Interviewer: What is the target, and where is the binder meant to sit?

Designer: It is a HEPN domain-containing protein from Microbacteriaceae, possibly a single domain of it. The binder, a nanobody, is modelled against two helical stretches that mix charged and hydrophobic side chains. Every structure here, and every gain, loss or tie, is computed rather than measured.

Interviewer: The target sequence is: MTPQRSAGRIESDGRLRKARQFADAAALFVEEASDDVGEFGDAYVTLAVHSGIASADVISIETRGDYSPTGNHQESVDVLRRSDPQAARHLSRLLEMKTKAGYTYRPVSADDVARARRAHEALLVRATAVRAG

The starting nanobody, numbered sequentially rather than by an antibody scheme, is: QLQLVESGGGLVQAGGSLRLSCTASGRTSDMGWFRQGPGKEREFVALIFWLTGSPYYADSVKGRFTISRDNAKNTLYLQMNSLKSEDTAVYYCAAASADSPYLGREDYWGKGTRVTVSS

Co-folded model of the target and the binder:
């Protein structure tokens, strides 16, 4: 069993920053990735997944003071679900697409891009909102 | 030391519009708007990314508010349309530091500008 870490403001800051940077970089590809062929779709989804994972960590740190240090998919979702079940669902969707975008020969579809976009943006907004207070 | 100065707040009737401005005294990274309503905690309103200018909005304002940035004037805007009484708040401009962006830390805040939406 991997021990959960107590997390501080500095660690949350660093992860929010990564979430923002990955999301900004993903946005460079959104026009091309959203067409029928999905040009740069794998790049978009890969960056969106990394942004979403970082956003989820921010939410977990800020609401419970912990997150999954190993990056284990189920552990990360389980930690987040304890405080934000909707965010956990968004994270699950992104993690399911991680293998497809990074490891298969077939490009992701425009539908995959749209799903990744909705999920990572929802996580980014929630991570930003939980830091506001 | 980065300084942020908001302007454009005021009294407006429900359904009306208002445009907030925020001028930064130096280079920034991502910028955003936050607000604090009476007796409430400060909440996120909108964020705009430095590189792409991509905007992100809280669900409560999506479709009604538009964030934008004029890099030549180093000024952030918030166009607020279809205003509701729950939009009544002090609106704060916030920016991430460009000098130490990898520390994930030093959000700079303006003093705020008051928006009151009357019925």
């Amino acid at each position: 069993m991997t021990p959960q870490r107590s997390a501080g403001r500095i660690e949350s800051d660093g992860r929010l920053r990564k979430a923002r940077q990955f999301a900004d970089a993903a946005a460079l590809f959104v026009e091309e990735a959203s067409d029928d062929v999905g040009e740069f779709g794998d790049a978009y989804v890969t960056l969106a997944v990394h942004s979403g994972i970082a956003s989820a960590d921010v939410i977990s740190i800020e609401t419970r003071g912990d997150y999954s240090p190993t990056g284990n998919h189920q552990e990360s979702v389980d930690v987040l679900r304890r405080s934000d079940p909707q965010a956990a669902r968004h994270l699950s969707r992104l993690l399911e697409m991680k293998t497809k975008a990074g490891y298969t020969y077939r490009p992701v579809s425009a539908d995959d891009v749209a799903r990744a976009r909705r999920a990572h943006e929802a996580l980014l907004v929630r991570a930003t909102a939980v830091r506001a207070g | 030391q980065l300084q942020l100065v908001e302007s454009g707040g005021g009294l407006v009737q429900a359904g009306g519009s208002l445009r907030l401005s925020c001028t930064a005294s130096g280079r920034t990274s991502d910028m955003g708007w936050f607000r604090q309503g009476p007796g409430k905690e400060r909440e996120f309103v909108a964020l705009i990314f430095w590189l792409t200018g991509s905007p992100y909005y809280a669900d409560s304002v999506k479709g009604r508010f538009t964030i934008s940035r004029d890099n030549a004037k180093n000024t952030l805007y918030l166009q607020m349309n279809s205003l509701k009484s729950e939009d009544t708040a002090v609106y704060y401009c916030a920016a991430a530091s460009a000098d130490s962006p990898y520390l994930g830390r030093e959000d700079y805040w303006g003093k705020g500008t008051r928006v009151t939406v009357s019925s």

Before I order the binder mutation Asp30 to Gln, does it hurt binding?

Designer: Yes, predicted binding suffers. Asp30, in the CDR1 loop, forms a salt bridge with target Arg20, though it also lies near the like-charged target Asp24. With Gln, the candidate has no reliable placement on the target, so this design may depend on that bridge.

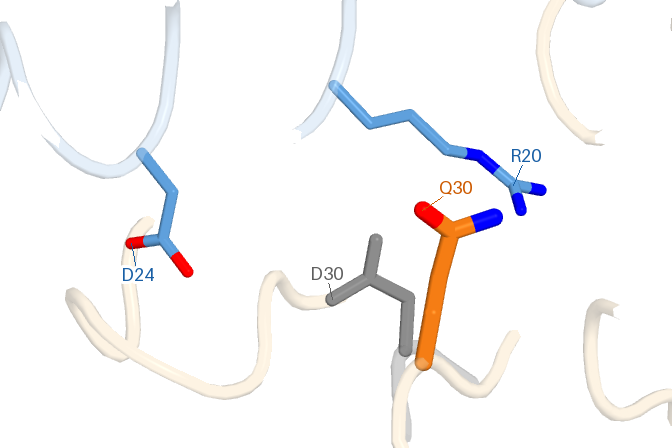
Binder Asp30 to Gln beside target Arg20 and Asp24, with the old side chain gray, the new one orange and target residues blue. Only one of the repeated predictions is pictured each time, with dashes for its possible hydrogen bonds; the text follows the consensus of the predictions, so the two can differ.

Interviewer: What would you expect Leu103 to Tyr to do to binding, if anything?

Designer: Probably weaken it. Leu103, in CDR3, only grazes target Asp13 and Arg17, and the Tyr candidate does not dock convincingly. Such faint contacts do not explain the loss.

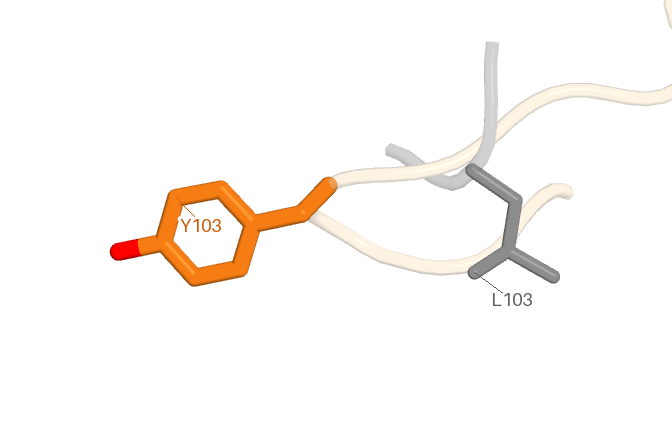
Binder Leu103 to Tyr, with no target residue close enough to draw.

Interviewer: Estimate whether Trp50 to Glu with Pro101 to Thr improves, impairs or maintains binding.

Designer: It likely impairs it severely. Trp50, in CDR2, brushes target Asp24, and the backbone of Pro101, in CDR3, hydrogen-bonds to target Arg17. The candidate yields no trustworthy complex. Glu may repel Asp24, or losing proline may loosen the loop; the two cannot be separated.

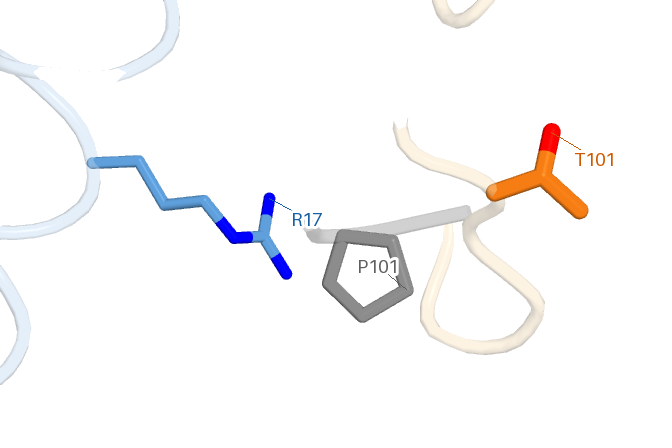
Binder Pro101 to Thr beside target Arg17.

Interviewer: Does Pro55 to Thr favour binding or disfavour it?

Designer: The prediction favours it, and this candidate becomes the current lead. Neither residue, at the end of CDR2, keeps a steady hold on the target, and binder Pro101 loses its hydrogen bond to target Arg17. The contacts do not explain the gain, though removing proline may let the backbone settle differently.

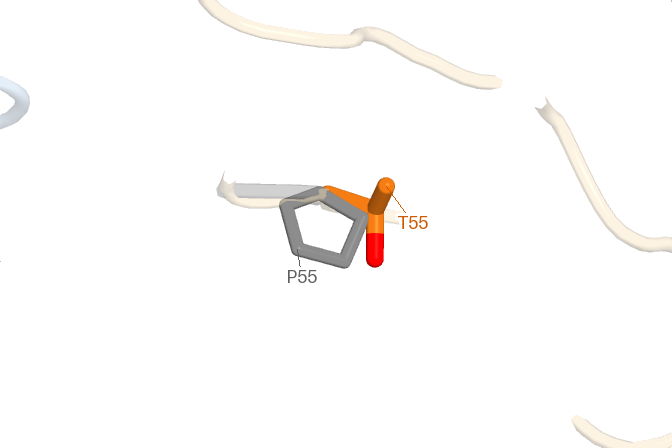
Binder Pro55 to Thr, with no target residue close enough to draw.

Interviewer: With Thr55 in place, is Leu103 to Tyr likely to gain or lose affinity?

Designer: Likely to lose a great deal. Leu103 now has no lasting target contact, yet Tyr leaves the binder's placement uncertain. Having failed in both backgrounds, the larger ring may be disturbing the shape of CDR3.

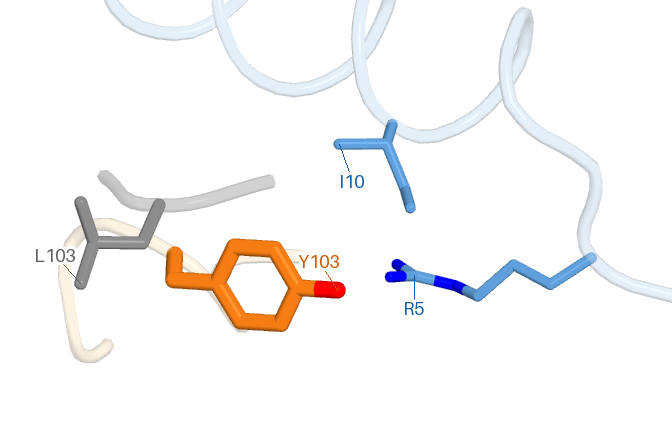
Binder Leu103 to Tyr with target Arg5 and Ile10.

Interviewer: I need a binder at least as good as the current lead. Does Asp30 to Thr with Gly104 to Phe clear that bar?

Designer: No, it is predicted to fall far short. Asp30 rests against target Arg20, and Gly104, in CDR3, skims target Asp13 and Gly14. No dependable arrangement emerges for the pair. Phe may not fit where glycine does, but Thr30 could share the blame.

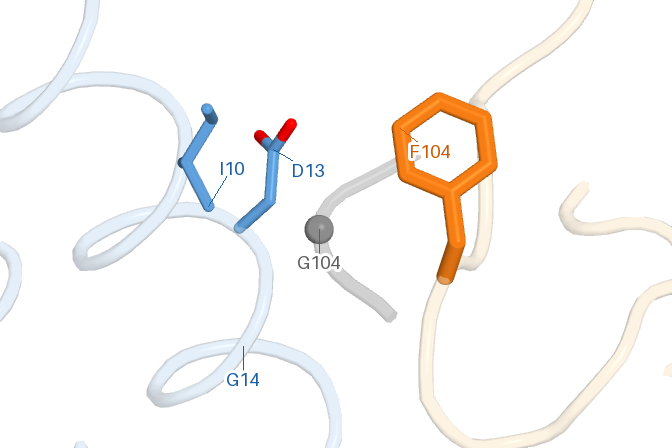
Binder Gly104 to Phe near target Ile10, Asp13 and Gly14.

Interviewer: Before Arg105 to Tyr goes on the order sheet, does it hurt binding?

Designer: Yes, modelled binding suffers badly. Arg105, also in CDR3, makes no persistent contact with the target, and the Tyr candidate cannot be placed with confidence. No specific lost contact accounts for this.

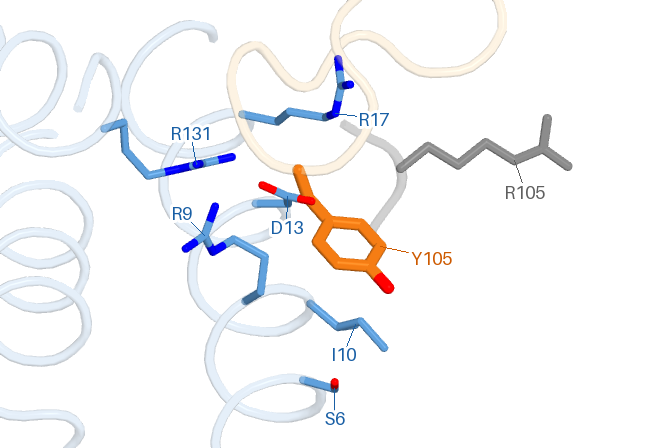
Binder Arg105 to Tyr with target Ser6, Arg9, Ile10, Asp13, Arg17 and Arg131.

Interviewer: What do you expect from Ala96 to Trp?

Designer: Stronger predicted binding, so Trp96 joins Thr55 in the current lead. Ala96, near the start of CDR3, hardly reaches target Arg20, whereas Trp lies against both Arg20 and Thr128. Its broad ring plausibly fills space between the two helices. The binder also shifts: its Phe49 trades target Arg20 and Ala23 for Glu121 and Val125, its Leu51 gains target Ala27, and its Phe44 leaves target Thr128.

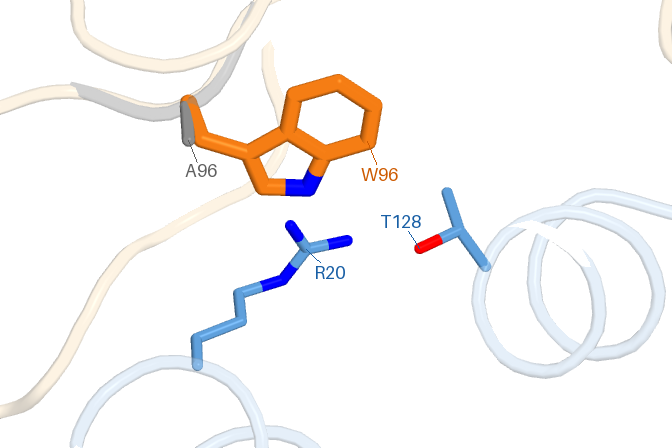
Binder Ala96 to Trp with target Arg20 and Thr128.

Interviewer: Does Tyr56 to Pro improve, impair or maintain binding, by your estimate?

Designer: It likely impairs it. Tyr56, just past CDR2, hydrogen-bonds to target Glu121 and nestles against Glu121, Ala122 and Val125. Pro keeps only a glancing contact with Glu121, and as the binder moves, its Phe49 loses target Val125. Tyrosine seems suited here because it offers both a polar tip and a ring for packing.

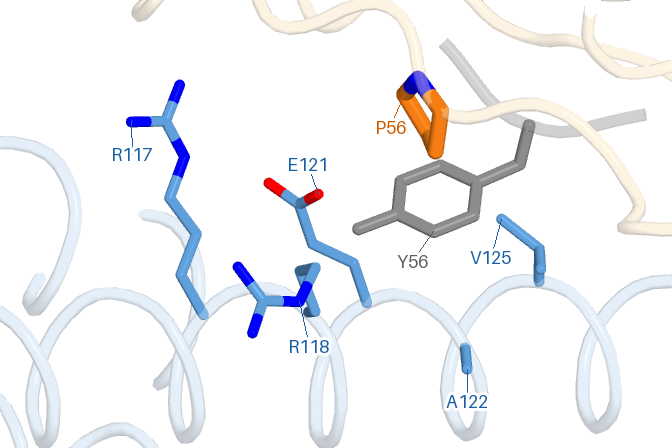
Binder Tyr56 to Pro near target Glu121, Ala122 and Val125.

Interviewer: Does Phe49 to His with Leu103 to Trp favour binding or disfavour it?

Designer: It strongly disfavours it in the prediction. Phe49, in CDR2, sits against target Glu121, Leu124 and Val125, while Leu103 just brushes target Arg17. The candidate finds no convincing fit. His may be too polar for that largely hydrophobic patch, but the earlier Tyr103 results make Trp103 suspect too.

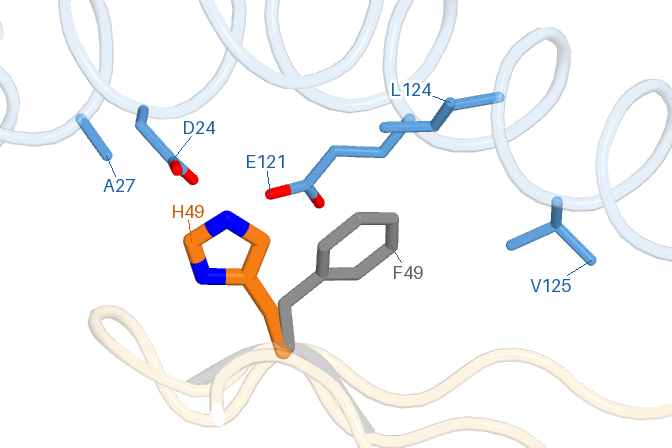
Binder Phe49 to His near target Glu121, Leu124 and Val125.

Interviewer: Assess whether Phe49 to Tyr with Tyr56 to Glu gains or loses affinity.

Designer: It is expected to lose heavily. Both original rings touch target Glu121 and Val125, and with these replacements the complex is too uncertain to read. Glu56 would bring a negative charge toward target Glu121, and Tyr49 would add a hydroxyl near nonpolar side chains. Either could be costly.

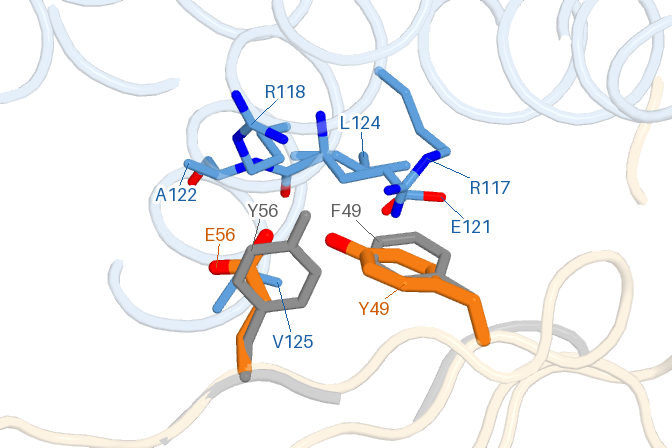
Binder Phe49 to Tyr and Tyr56 to Glu near target Glu121, Ala122, Leu124 and Val125.

Interviewer: Is Leu51 to Asn with Leu103 to Asp at least as good as the current lead?

Designer: No, its computed binding falls far below. Leu51, in CDR2, lies against target Asp24 and Ala27, and Asn keeps only Ala27. Asp103 gives up leucine's faint contact with target Arg17. These small changes hardly explain so large a drop, and neither mutation is isolated.

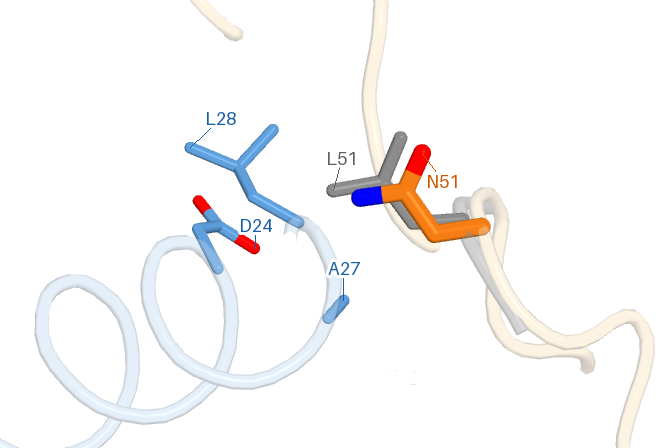
Binder Leu51 to Asn beside target Asp24, Ala27 and Leu28.

Interviewer: Before I order Ser54 to Asn, tell me: does it hurt binding?

Designer: Yes, binding is predicted to suffer. Ser54, in CDR2, hydrogen-bonds to target Arg117 and Glu121. Asn instead touches target Ala27, and the binder shifts so that its Phe49 leaves target Glu121 and Val125 for Arg20. The short hydroxyl probably fits a geometry that the longer amide cannot.

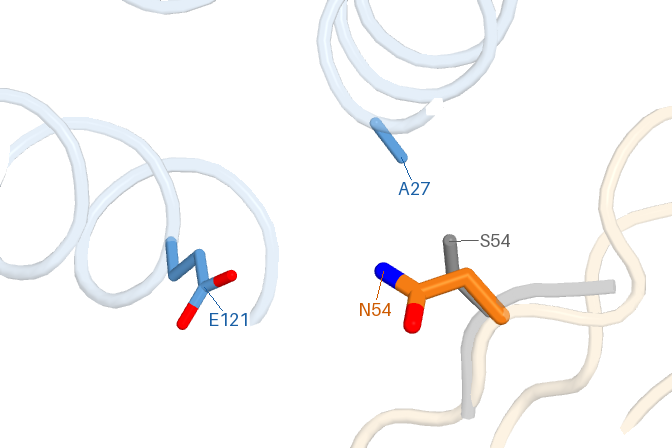
Binder Ser54 to Asn with target Ala27 and Glu121.

Interviewer: What would Asp30 to Gln with Leu51 to Arg do to the strength of binding?

Designer: I would expect it to rise, and both mutations enter the current lead. Gln30 replaces the salt bridge to target Arg20 with a hydrogen bond and removes the negative charge near target Asp24. Arg51 lies along target Ala27 and Leu28, where Leu touches Asp24 and Ala27. Binder Ser29 gains a hydrogen bond to target Asp24, and binder Ala98 meets target Gln21. Relief of repulsion may help, but Gln30 scores against the starting design, so any benefit depends on its surroundings.

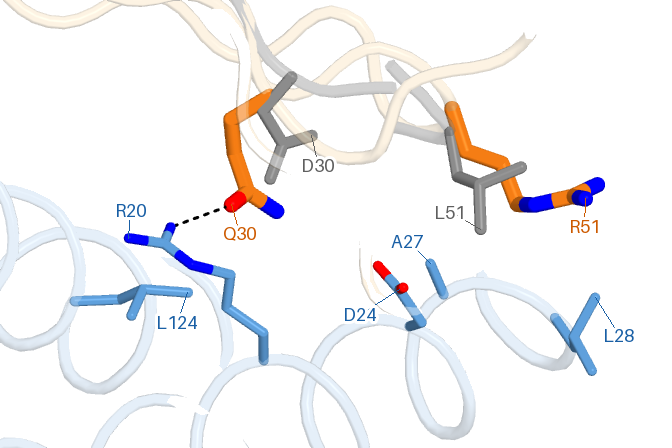
Binder Asp30 to Gln and Leu51 to Arg near target Arg20, Asp24, Ala27 and Leu28.

Interviewer: Estimate the effect of Phe49 to Arg on binding.

Designer: It likely impairs it greatly. Phe49 covers target Glu121, Leu124 and Val125, and the Arg candidate has no well-defined docking. Although Arg could in principle pair with Glu121, the patch appears to prefer a nonpolar ring, which also fits the candidates carrying His or Tyr here.

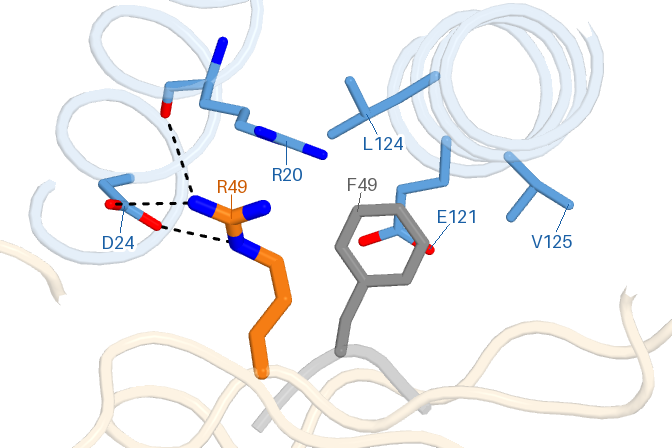
Binder Phe49 to Arg near target Asp24, Glu121, Leu124 and Val125.

Interviewer: Is Trp96 to Pro favourable or unfavourable for binding?

Designer: Very unfavourable, as modelled. Trp96 spans target Arg20 and Thr128, and with Pro no credible complex emerges. Like the original alanine, proline probably lacks the reach, and it may also distort the base of CDR3.

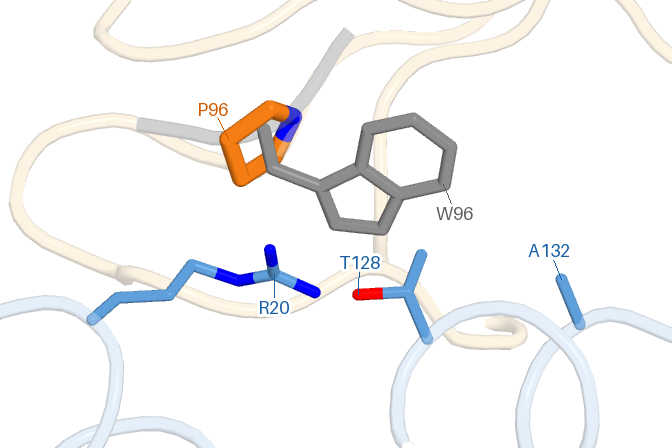
Binder Trp96 to Pro with target Arg20, Thr128 and Ala132.

Interviewer: Is changing Arg51 back to Leu likely to gain or lose affinity?

Designer: Likely neither; predicted affinity holds, and the current lead keeps Arg51. Leu retains target Ala27 but not Leu28, and binder Glu106 loses its salt bridge to target Arg20, at no clear cost. Since this candidate still carries Gln30, that mutation probably supplies most of the earlier pair's gain.

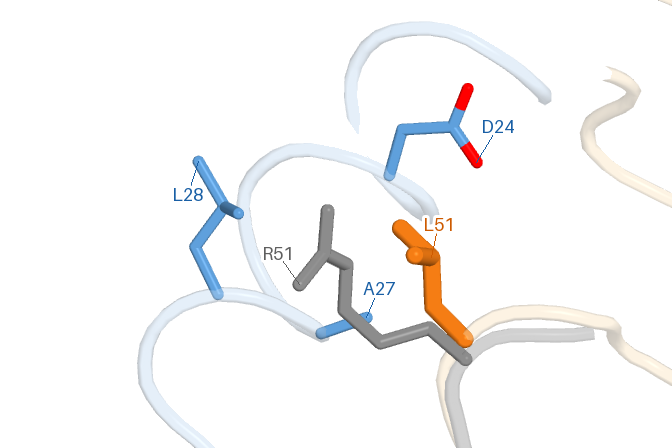
Binder Arg51 to Leu beside target Asp24, Ala27 and Leu28.

Interviewer: Which design comes out best overall?

Designer: The one combining Pro55 to Thr, Ala96 to Trp, Asp30 to Gln and Leu51 to Arg. It is predicted to bind far better than the start, with a confidently modelled interface. Its sequence is: QLQLVESGGGLVQAGGSLRLSCTASGRTSQMGWFRQGPGKEREFVALIFWRTGSTYYADSVKGRFTISRDNAKNTLYLQMNSLKSEDTAVYYCAAWSADSPYLGREDYWGKGTRVTVSS

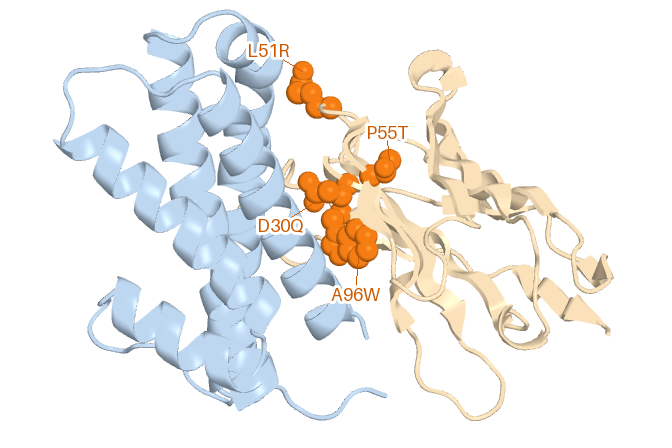
The whole final complex, with the target pale blue, the binder pale orange and side chains that differ from the start as orange spheres.

Interviewer: So what does this target want from a binder?

Designer: The predictions favour aromatic side chains along the target's C-terminal helix. Binder Phe49 covers target Leu124 and Val125, binder Tyr56 lies on target Ala122 and Val125, and binder Trp96 reaches from target Thr128 across to Arg20. The binder's framework residues Phe34, Phe44 and Trp109 extend that surface toward target Ala129 and Ala132, though no candidate tests them.

Around this core, they favour neutral hydrogen-bonding groups: binder Thr52, Ser54 and Tyr56 for target Glu121, binder Ser29 for target Asp24 and, once Thr55 and Trp96 are present, binder Gln30 for target Arg20. The CDR3 backbone holds target Arg17. Binder position 51 accepts either Arg or Leu, and position 55 prefers Thr to Pro without any steady target contact.

They disfavour a positive charge at binder position 49, proline at 56 or 96, and Asn at 54. They also disfavour Tyr at 103 or 105, so a CDR3 residue with little target contact is not necessarily free to change.